Designing a minibinder against a Pontibacter response regulator

The most distinctive residue of this site is a tyrosine on one of the target's helices, with a threonine, an isoleucine and a leucine nearby and a lysine-rich stretch alongside. The target is a response regulator from Pontibacter, or possibly one domain of it.

Target sequence: MKKKILLIDDDSTYIYILKQLLKKHDEVGEIVTAESGSEALGILKSDFEMCQMPVVIISDIEMPVMNGILFLRELESLKLVDHRITKIVLNSNNSRYDDMDWSVESPDIVYFQKPLNFKKILLILSDQH

The starting design was a 79-residue minibinder with two helices facing the site: QKKSSKKIRKLEKQIRKLKRREKKLIRKLRKIMKSGDKSKKAKRRADRLMEKLIKLFEKLFKLQQKLEKEKREMAKRKQ

Predicted structure:
């Protein structure tokens, strides 16, 4: 089964780069994009109702209005994600996030500093939870 | 020991040089994307830049793997 991926980032150039890198991998199927946490929540609420949830969510942290941390907290509060099925990845350009304990926010969060390279993408696409 | 440290420094210098090129390629791609130009010419330019960026990511990945290996070997010798 090809993997459905949701990309959340207000930087359209970075979204383009990520899409092109991900498309190099045969296991990648549909790639959905959102430019904000609010847009992403709307997509995920619809996907949840239709049983079409992505298996990977890759989200920026620093976004206007609803940042990636607030997005994650809302996602957990609404119980939209089954962490046995969906992997959540946070990434950021800001090094202050490199040393944070993400297990406080959710037990299965993966964090990477931008940019996502081939090594990080292989880890993201692995079936390991 | 002396050769291992020199090899690590050389790899780090190579990686820094390629990361500067990476930033330059991303900047050029961003300029095209922000322009909103949907022409075939602009699309071909973006595709060429992305091809260069993909090859650069691959080269950086291989160098970073070599660097990790050299650092592990150096750490073993210090034990």
């Amino acid at each position: 089964m090809k993997k459905k991926i949701l990309l959340i980032d207000d930087d359209s150039t970075y979204i383009y780069i990520l899409k092109q890198l991900l498309k190099k991998h045969d296991e990648v199927g549909e790639i959905v994009t959102a430019e904000s946490g609010s847009e992403a929540l709307g997509i995920l609420k619809s996907d949840f109702e239709m049983c079409q949830m992505p298996v990977v969510i890759i989200s920026d942290i620093e976004m206007p209005v609803m940042n990636g941390i607030l997005f994650l907290r809302e996602l957990e509060s609404l119980k939209l994600v089954d962490h046995r099925i969906t992997k959540i990845v946070l990434n950021s350009n800001n090094s202050r996030y490199d040393d944070m304990d993400w297990s406080v926010e959710s037990p299965d969060i993966v964090y990477f500093q931008k940019p996502l390279n081939f090594k990080k993408i292989l880890l993201i696409l692995s079936d390991q939870h | 020991q002396k050769k291992s440290s020199k090899k690590i420094r050389k790899l780090e210098k190579q990686i820094r040089k390629l990361k500067r090129r990476e930033k330059k390629l991303i900047r050029k791609l961003r300029k095209i994307m922000k322009s909103g130009d949907k022409s075939k010419k602009a699309k071909r330019r973006a595709d060429r830049l992305m091809e260069k960026l993909i090859k650069l990511f691959e080269k950086l990945f291989k160098l970073q793997q070599k660097l990790e290996k050299e650092k592990r070997e150096m750490a073993k010798r210090k034990q």

Every structure and binding effect here was computed, and nothing was measured. Each round mutated the current lead, the best binder design up to that point.

Round 1 tried I54L on the second helix, where isoleucine lay against the target's Lys24. The prediction was an improvement, and this became the current lead. Leucine kept that contact and reached the target's Gln20 and Leu21, probably because branching farther from the backbone suited the space.

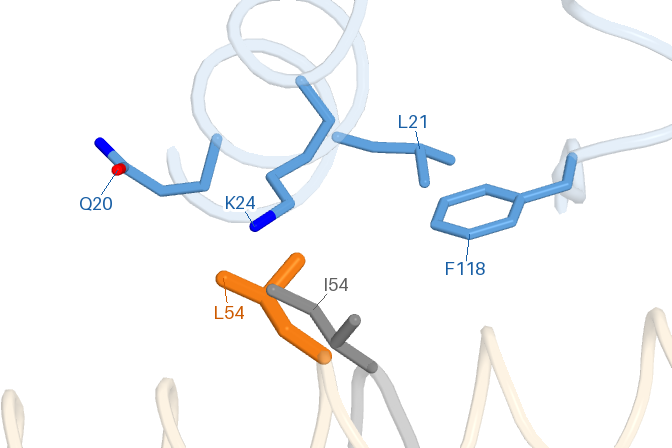
I54L near Gln20, Leu21, Lys24 and Phe118, with the old side chain gray, the new one orange and target residues blue. In every panel, a dashed line is a polar contact in that particular model; only those that persist from model to model count as bonds in the text.

Round 2 made E58D, shortening a second-helix glutamate that rested on the target's Phe118. The change was predicted to hurt binding and was dropped. The pose shifted, aspartate only grazed the target's Asn117, and the binder's Phe57 and Phe61 left Phe118. Lost packing may explain the cost in this background.

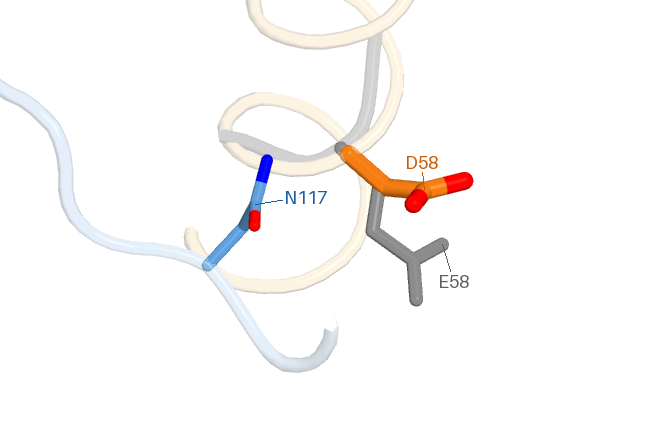
E58D beside the target's Asn117.

Round 3 was A46I, at a second-helix alanine that hardly reached the target's Tyr16. The variant showed a predicted affinity gain and was kept. Isoleucine packed against the ring, apparently filling space that a methyl group could not, although the binder's Leu29 lost its own contact there.

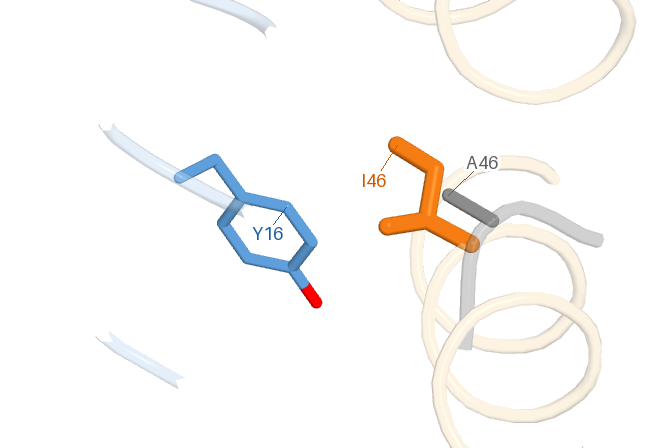
A46I beside the target's Tyr16.

Round 4 combined L53D and F61Y on the second helix. Leu53 had touched the target's Ile17, and Phe61 its Phe118, Lys119 and Leu122. According to the prediction, the pair bound far worse than the current lead, so it was discarded. In a different pose, aspartate met Phe118 and tyrosine just brushed Leu122. A charge facing Ile17 was a plausible culprit, but neither mutation was tested alone.

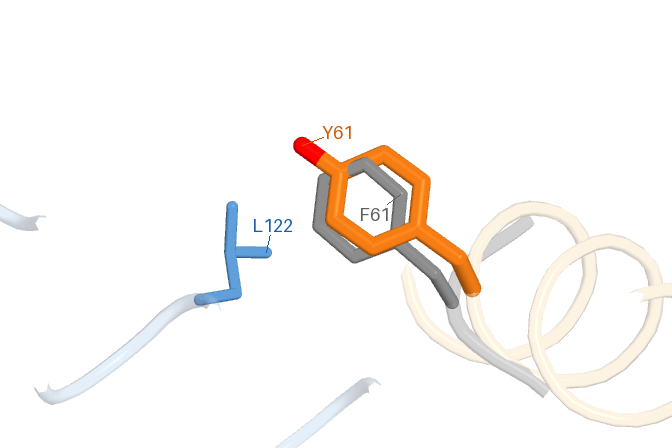
F61Y beside the target's Leu122.

Round 5 tested R30Y on the first helix, where arginine formed a salt bridge with the target's Asp11 and touched Thr13. This was a large predicted setback and was set aside. Tyrosine hydrogen-bonded to Asp11 and contacted Thr13 and Ile17, but the pose shifted, pulling the binder's Ile26 and Leu53 off Ile17 and Ile46 off Tyr16. A neutral ring seemed a poor substitute for the charge pair.

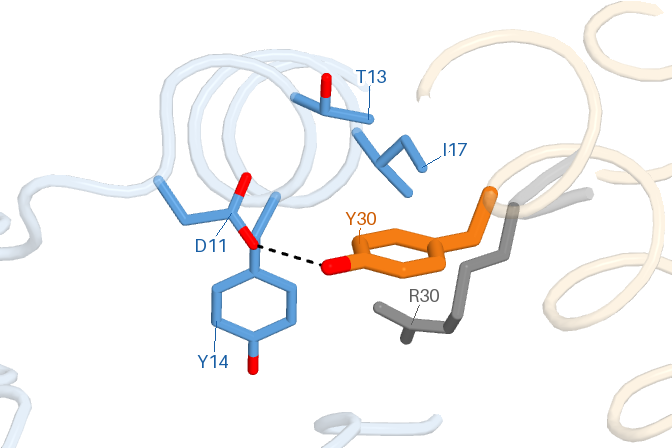
R30Y with the target's Asp11, Thr13, Tyr14 and Ile17.

Round 6 paired L53V with E68R. Leu53 sat on the target's Ile17, while Glu68, farther along the second helix, formed a salt bridge with its Lys119. Together the changes were predicted to hurt binding badly and were rejected. No reliable pose emerged. Shorter reach toward Ile17 or repulsion from Lys119 could each have contributed.

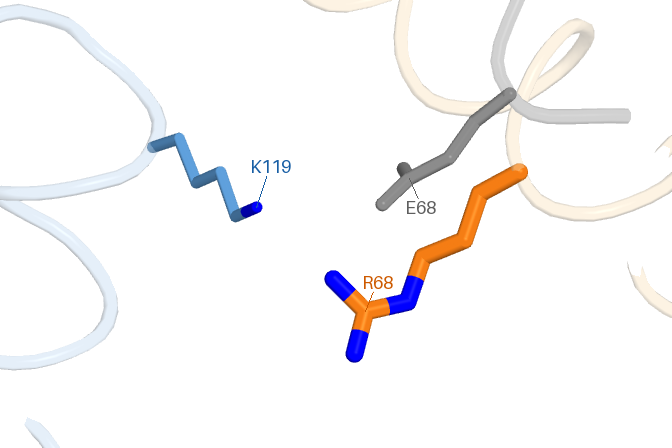
E68R and the target's Lys119.

Round 7 introduced I26M at a first-helix contact with the target's Ile17. Predicted affinity was about level, so the current lead stayed. Methionine touched both Thr13 and Ile17 in a shifted pose. Gains elsewhere, including a hydrogen bond from the binder's Glu58 to the target's Asn117, may have offset losses such as Leu53 leaving Ile17.

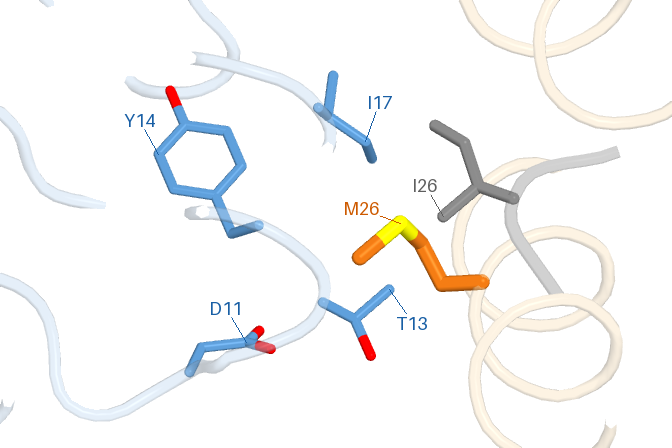
I26M with the target's Asp11, Thr13, Tyr14 and Ile17.

Round 8 made L29V, trimming another first-helix residue that packed against the target's Ile17. The model had this variant binding far worse, and it was not kept. Valine lost Ile17 and only skimmed Thr13 and Tyr16, suggesting that this position needed leucine's length and shape.

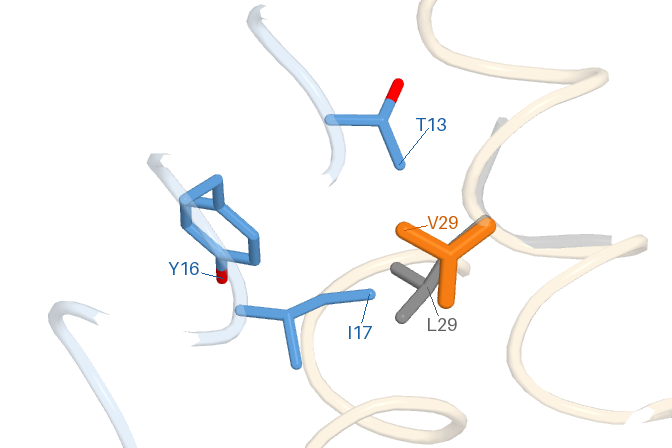
L29V with the target's Thr13, Tyr16 and Ile17.

Round 9 was D47N, at a second-helix aspartate in marginal contact with the target's Tyr16. It came out as a major predicted setback and was dropped. The binder docked differently, with asparagine hydrogen-bonded to the target's Lys24. The old contact did not explain so large an effect.

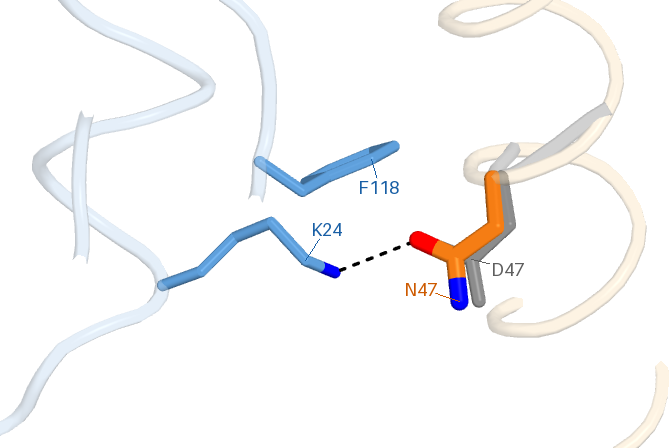
D47N with the target's Lys24 and Phe118.

Round 10 joined M33I and L54V. Met33, on the first helix, covered the target's Thr13 and Tyr16, and Leu54 met its Leu21 and Lys24. The changes were expected to hurt binding severely and were discarded. The complex could not be placed with confidence. Both new residues branch next to the backbone, which may have cost reach or helix stability, but their effects could not be separated.

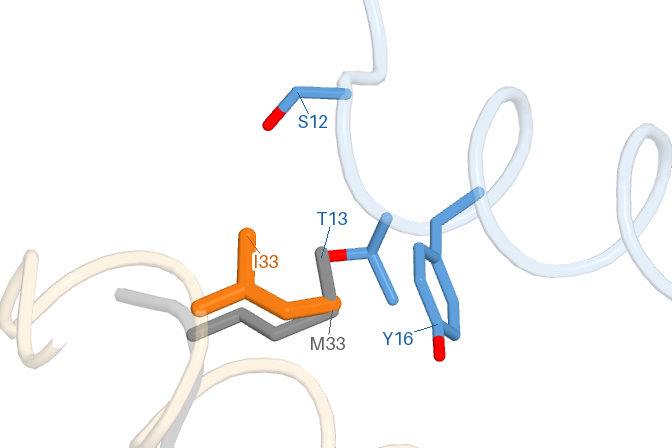
M33I with the target's Ser12, Thr13 and Tyr16.

Round 11 combined R30E and E68N, altering the binder's salt bridges to the target's Asp11 and Lys119. The variant gave a large predicted affinity loss and went no further. In a new pose, glutamate lay against Tyr16 and asparagine had no consistent partner. Losing both bridges, with an acid now in the position that had faced Asp11, was a likely cause.

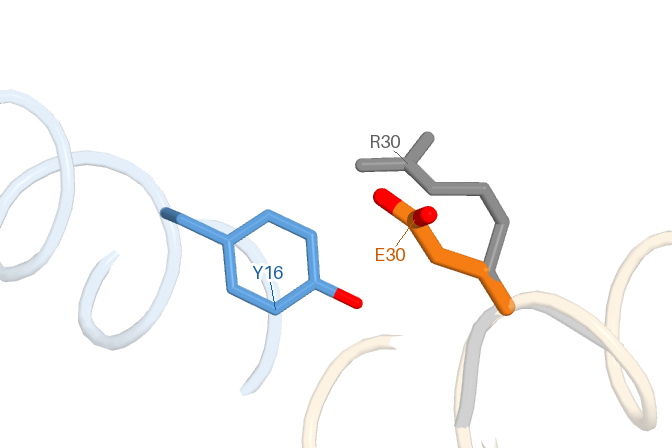
R30E beside the target's Tyr16.

Round 12 tried M33L alone, again where methionine covered the target's Thr13 and Tyr16. By the prediction it bound better, and it became the current lead. Leucine kept both contacts, the binder's Leu29 picked up the same pair, and its Lys19 hydrogen-bonded to the backbone of the target's Lys114, though some packing on Lys24 and Phe118 disappeared. A less flexible side chain that still favors a helix may have seated this end better.

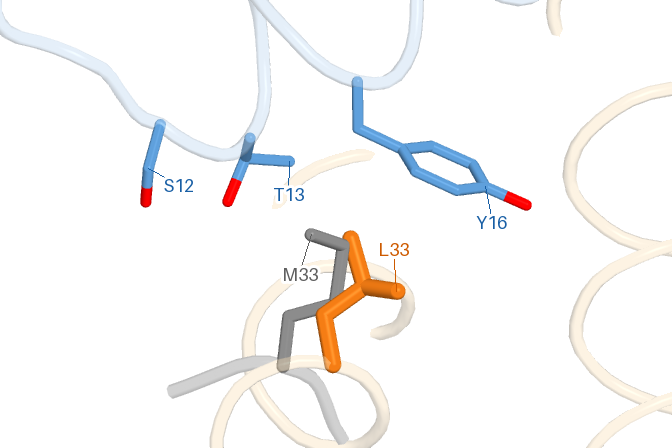
M33L with the target's Ser12, Thr13 and Tyr16.

Round 13 tested I26T, replacing the isoleucine that had been a partner of the target's Ile17. This was a steep predicted setback and was rejected. The binder adopted another pose, with threonine against Tyr16. Since methionine had been tolerated, threonine was probably too small or too polar.

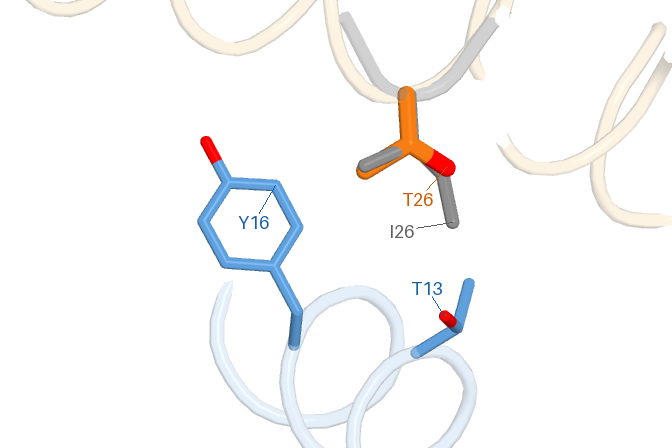
I26T with the target's Thr13 and Tyr16.

Round 14 paired K19V and L29Y on the first helix. Lys19 had bonded to the backbone of the target's Lys114, and Leu29 touched its Thr13, Tyr16 and Ile17. The changes greatly weakened predicted binding and were dropped. In the altered pose, valine had no lasting contact and tyrosine moved to the target's Pro115. The ring may have been too bulky, though the lost hydrogen bond could also have mattered.

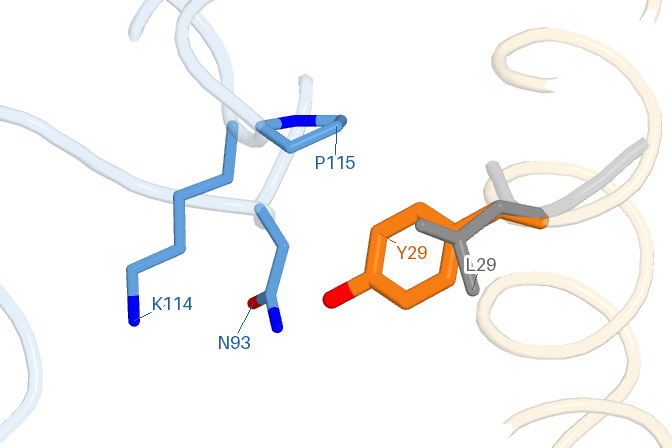
L29Y with the target's Asn93, Lys114 and Pro115.

Round 15 combined L29P, at that same Thr13, Tyr16 and Ile17 patch, with L60F, at a second-helix contact with the target's Pro115. Predicted affinity fell sharply, and the current lead stood. The pose changed, leaving proline scarcely on Tyr16 and phenylalanine without a steady partner. Proline may have disrupted the helix, but it was not tested separately.

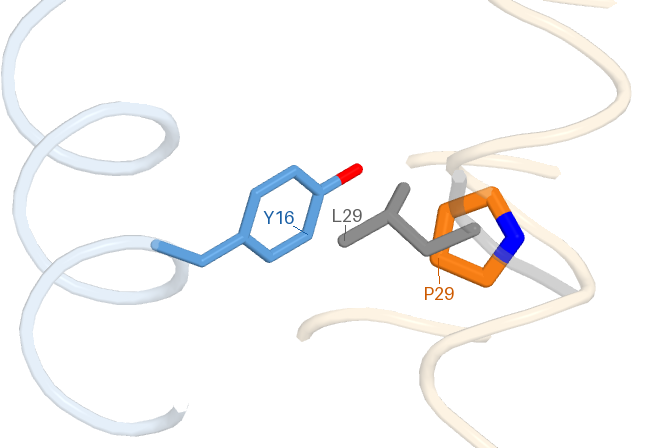
L29P beside the target's Tyr16.

Round 16 brought together M50V and E58D on the second helix. Met50 touched the target's Tyr16, Ile17 and Gln20, while Glu58 by now hydrogen-bonded to its Asn117 and the Phe118 backbone. The variant was predicted to bind better, and both mutations were kept. Valine held Tyr16 and Gln20 but released Ile17, and aspartate preserved both hydrogen bonds. The binder's Ile26 also left Ile17, and Lys19 lost its backbone bond, so contacts did not explain the gain. E58D alone had hurt in round 2, so either valine or the intervening mutations may have changed the balance.

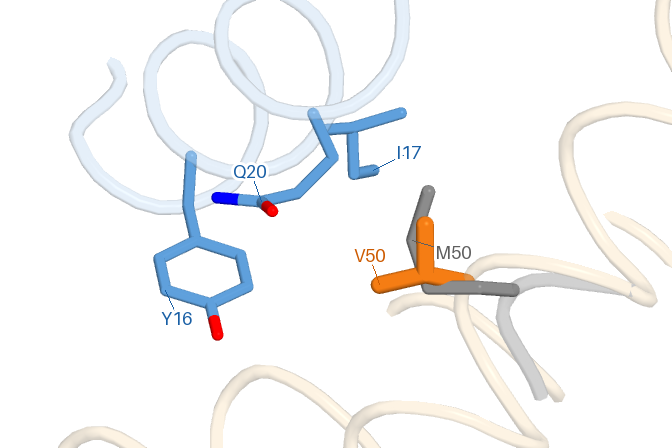
M50V with the target's Tyr16, Ile17 and Gln20.

Round 17 made K62D, at a second-helix lysine with no stable target contact. The predicted effect was essentially neutral, and it was not carried forward. Aspartate found no partner either, which probably explained why reversing the charge mattered little.

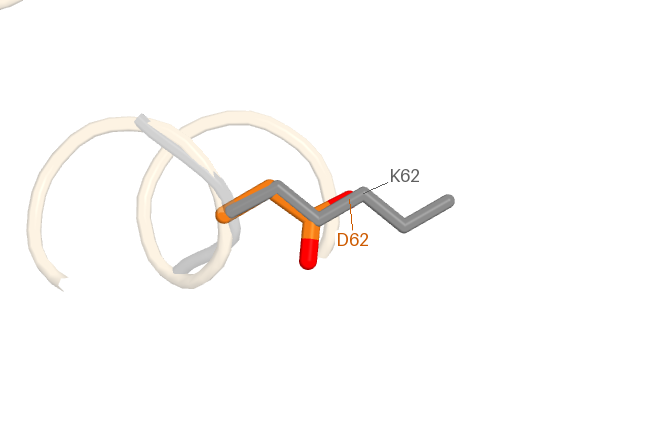
K62D, with no target residue close enough to be drawn.

The best design was therefore the one from round 16, carrying M33L, A46I, M50V, I54L and E58D. It had a confidently modelled interface and was predicted to bind far better than the start.

Final sequence: QKKSSKKIRKLEKQIRKLKRREKKLIRKLRKILKSGDKSKKAKRRIDRLVEKLLKLFDKLFKLQQKLEKEKREMAKRKQ

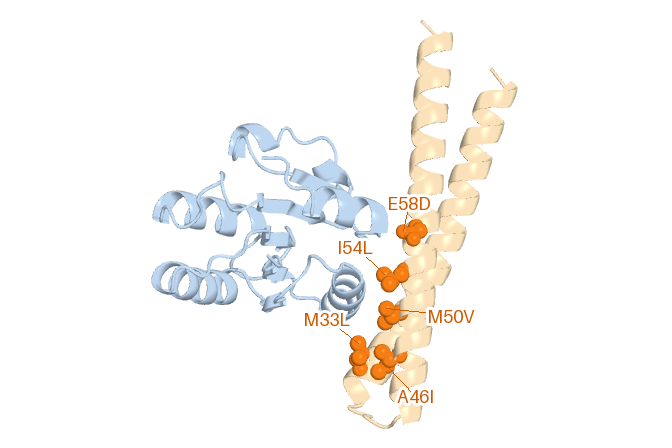
The final complex, with the target pale blue, the binder pale orange and side chains that differ from the start as orange spheres.

For this target, the predictions favored medium-sized aliphatic side chains along the helix bearing Thr13, Tyr16 and Ile17. On the binder, that meant leucine at 29 and 33, Ile46 and Val50 against Tyr16, Leu53 against Ile17, and Leu54 reaching Leu21 and Lys24. Position 26 accepted isoleucine or methionine. The binder's Phe57 and Phe61 covered the target's stretch from Pro115 to Lys120, with Phe57 also meeting Ile17. The favored polar contacts were Arg30 paired with the target's Asp11, and an acid at 58 bonded to Asn117 and the Phe118 backbone, where the best length appeared to depend on context.

The predictions argued against shortening Leu29, putting threonine at 26, replacing Arg30 or turning Asp47 into asparagine. Substitutions at 53, 60, 61 and 68, and proline or tyrosine at 29, fared badly only as parts of pairs, so they call for more tentative caution.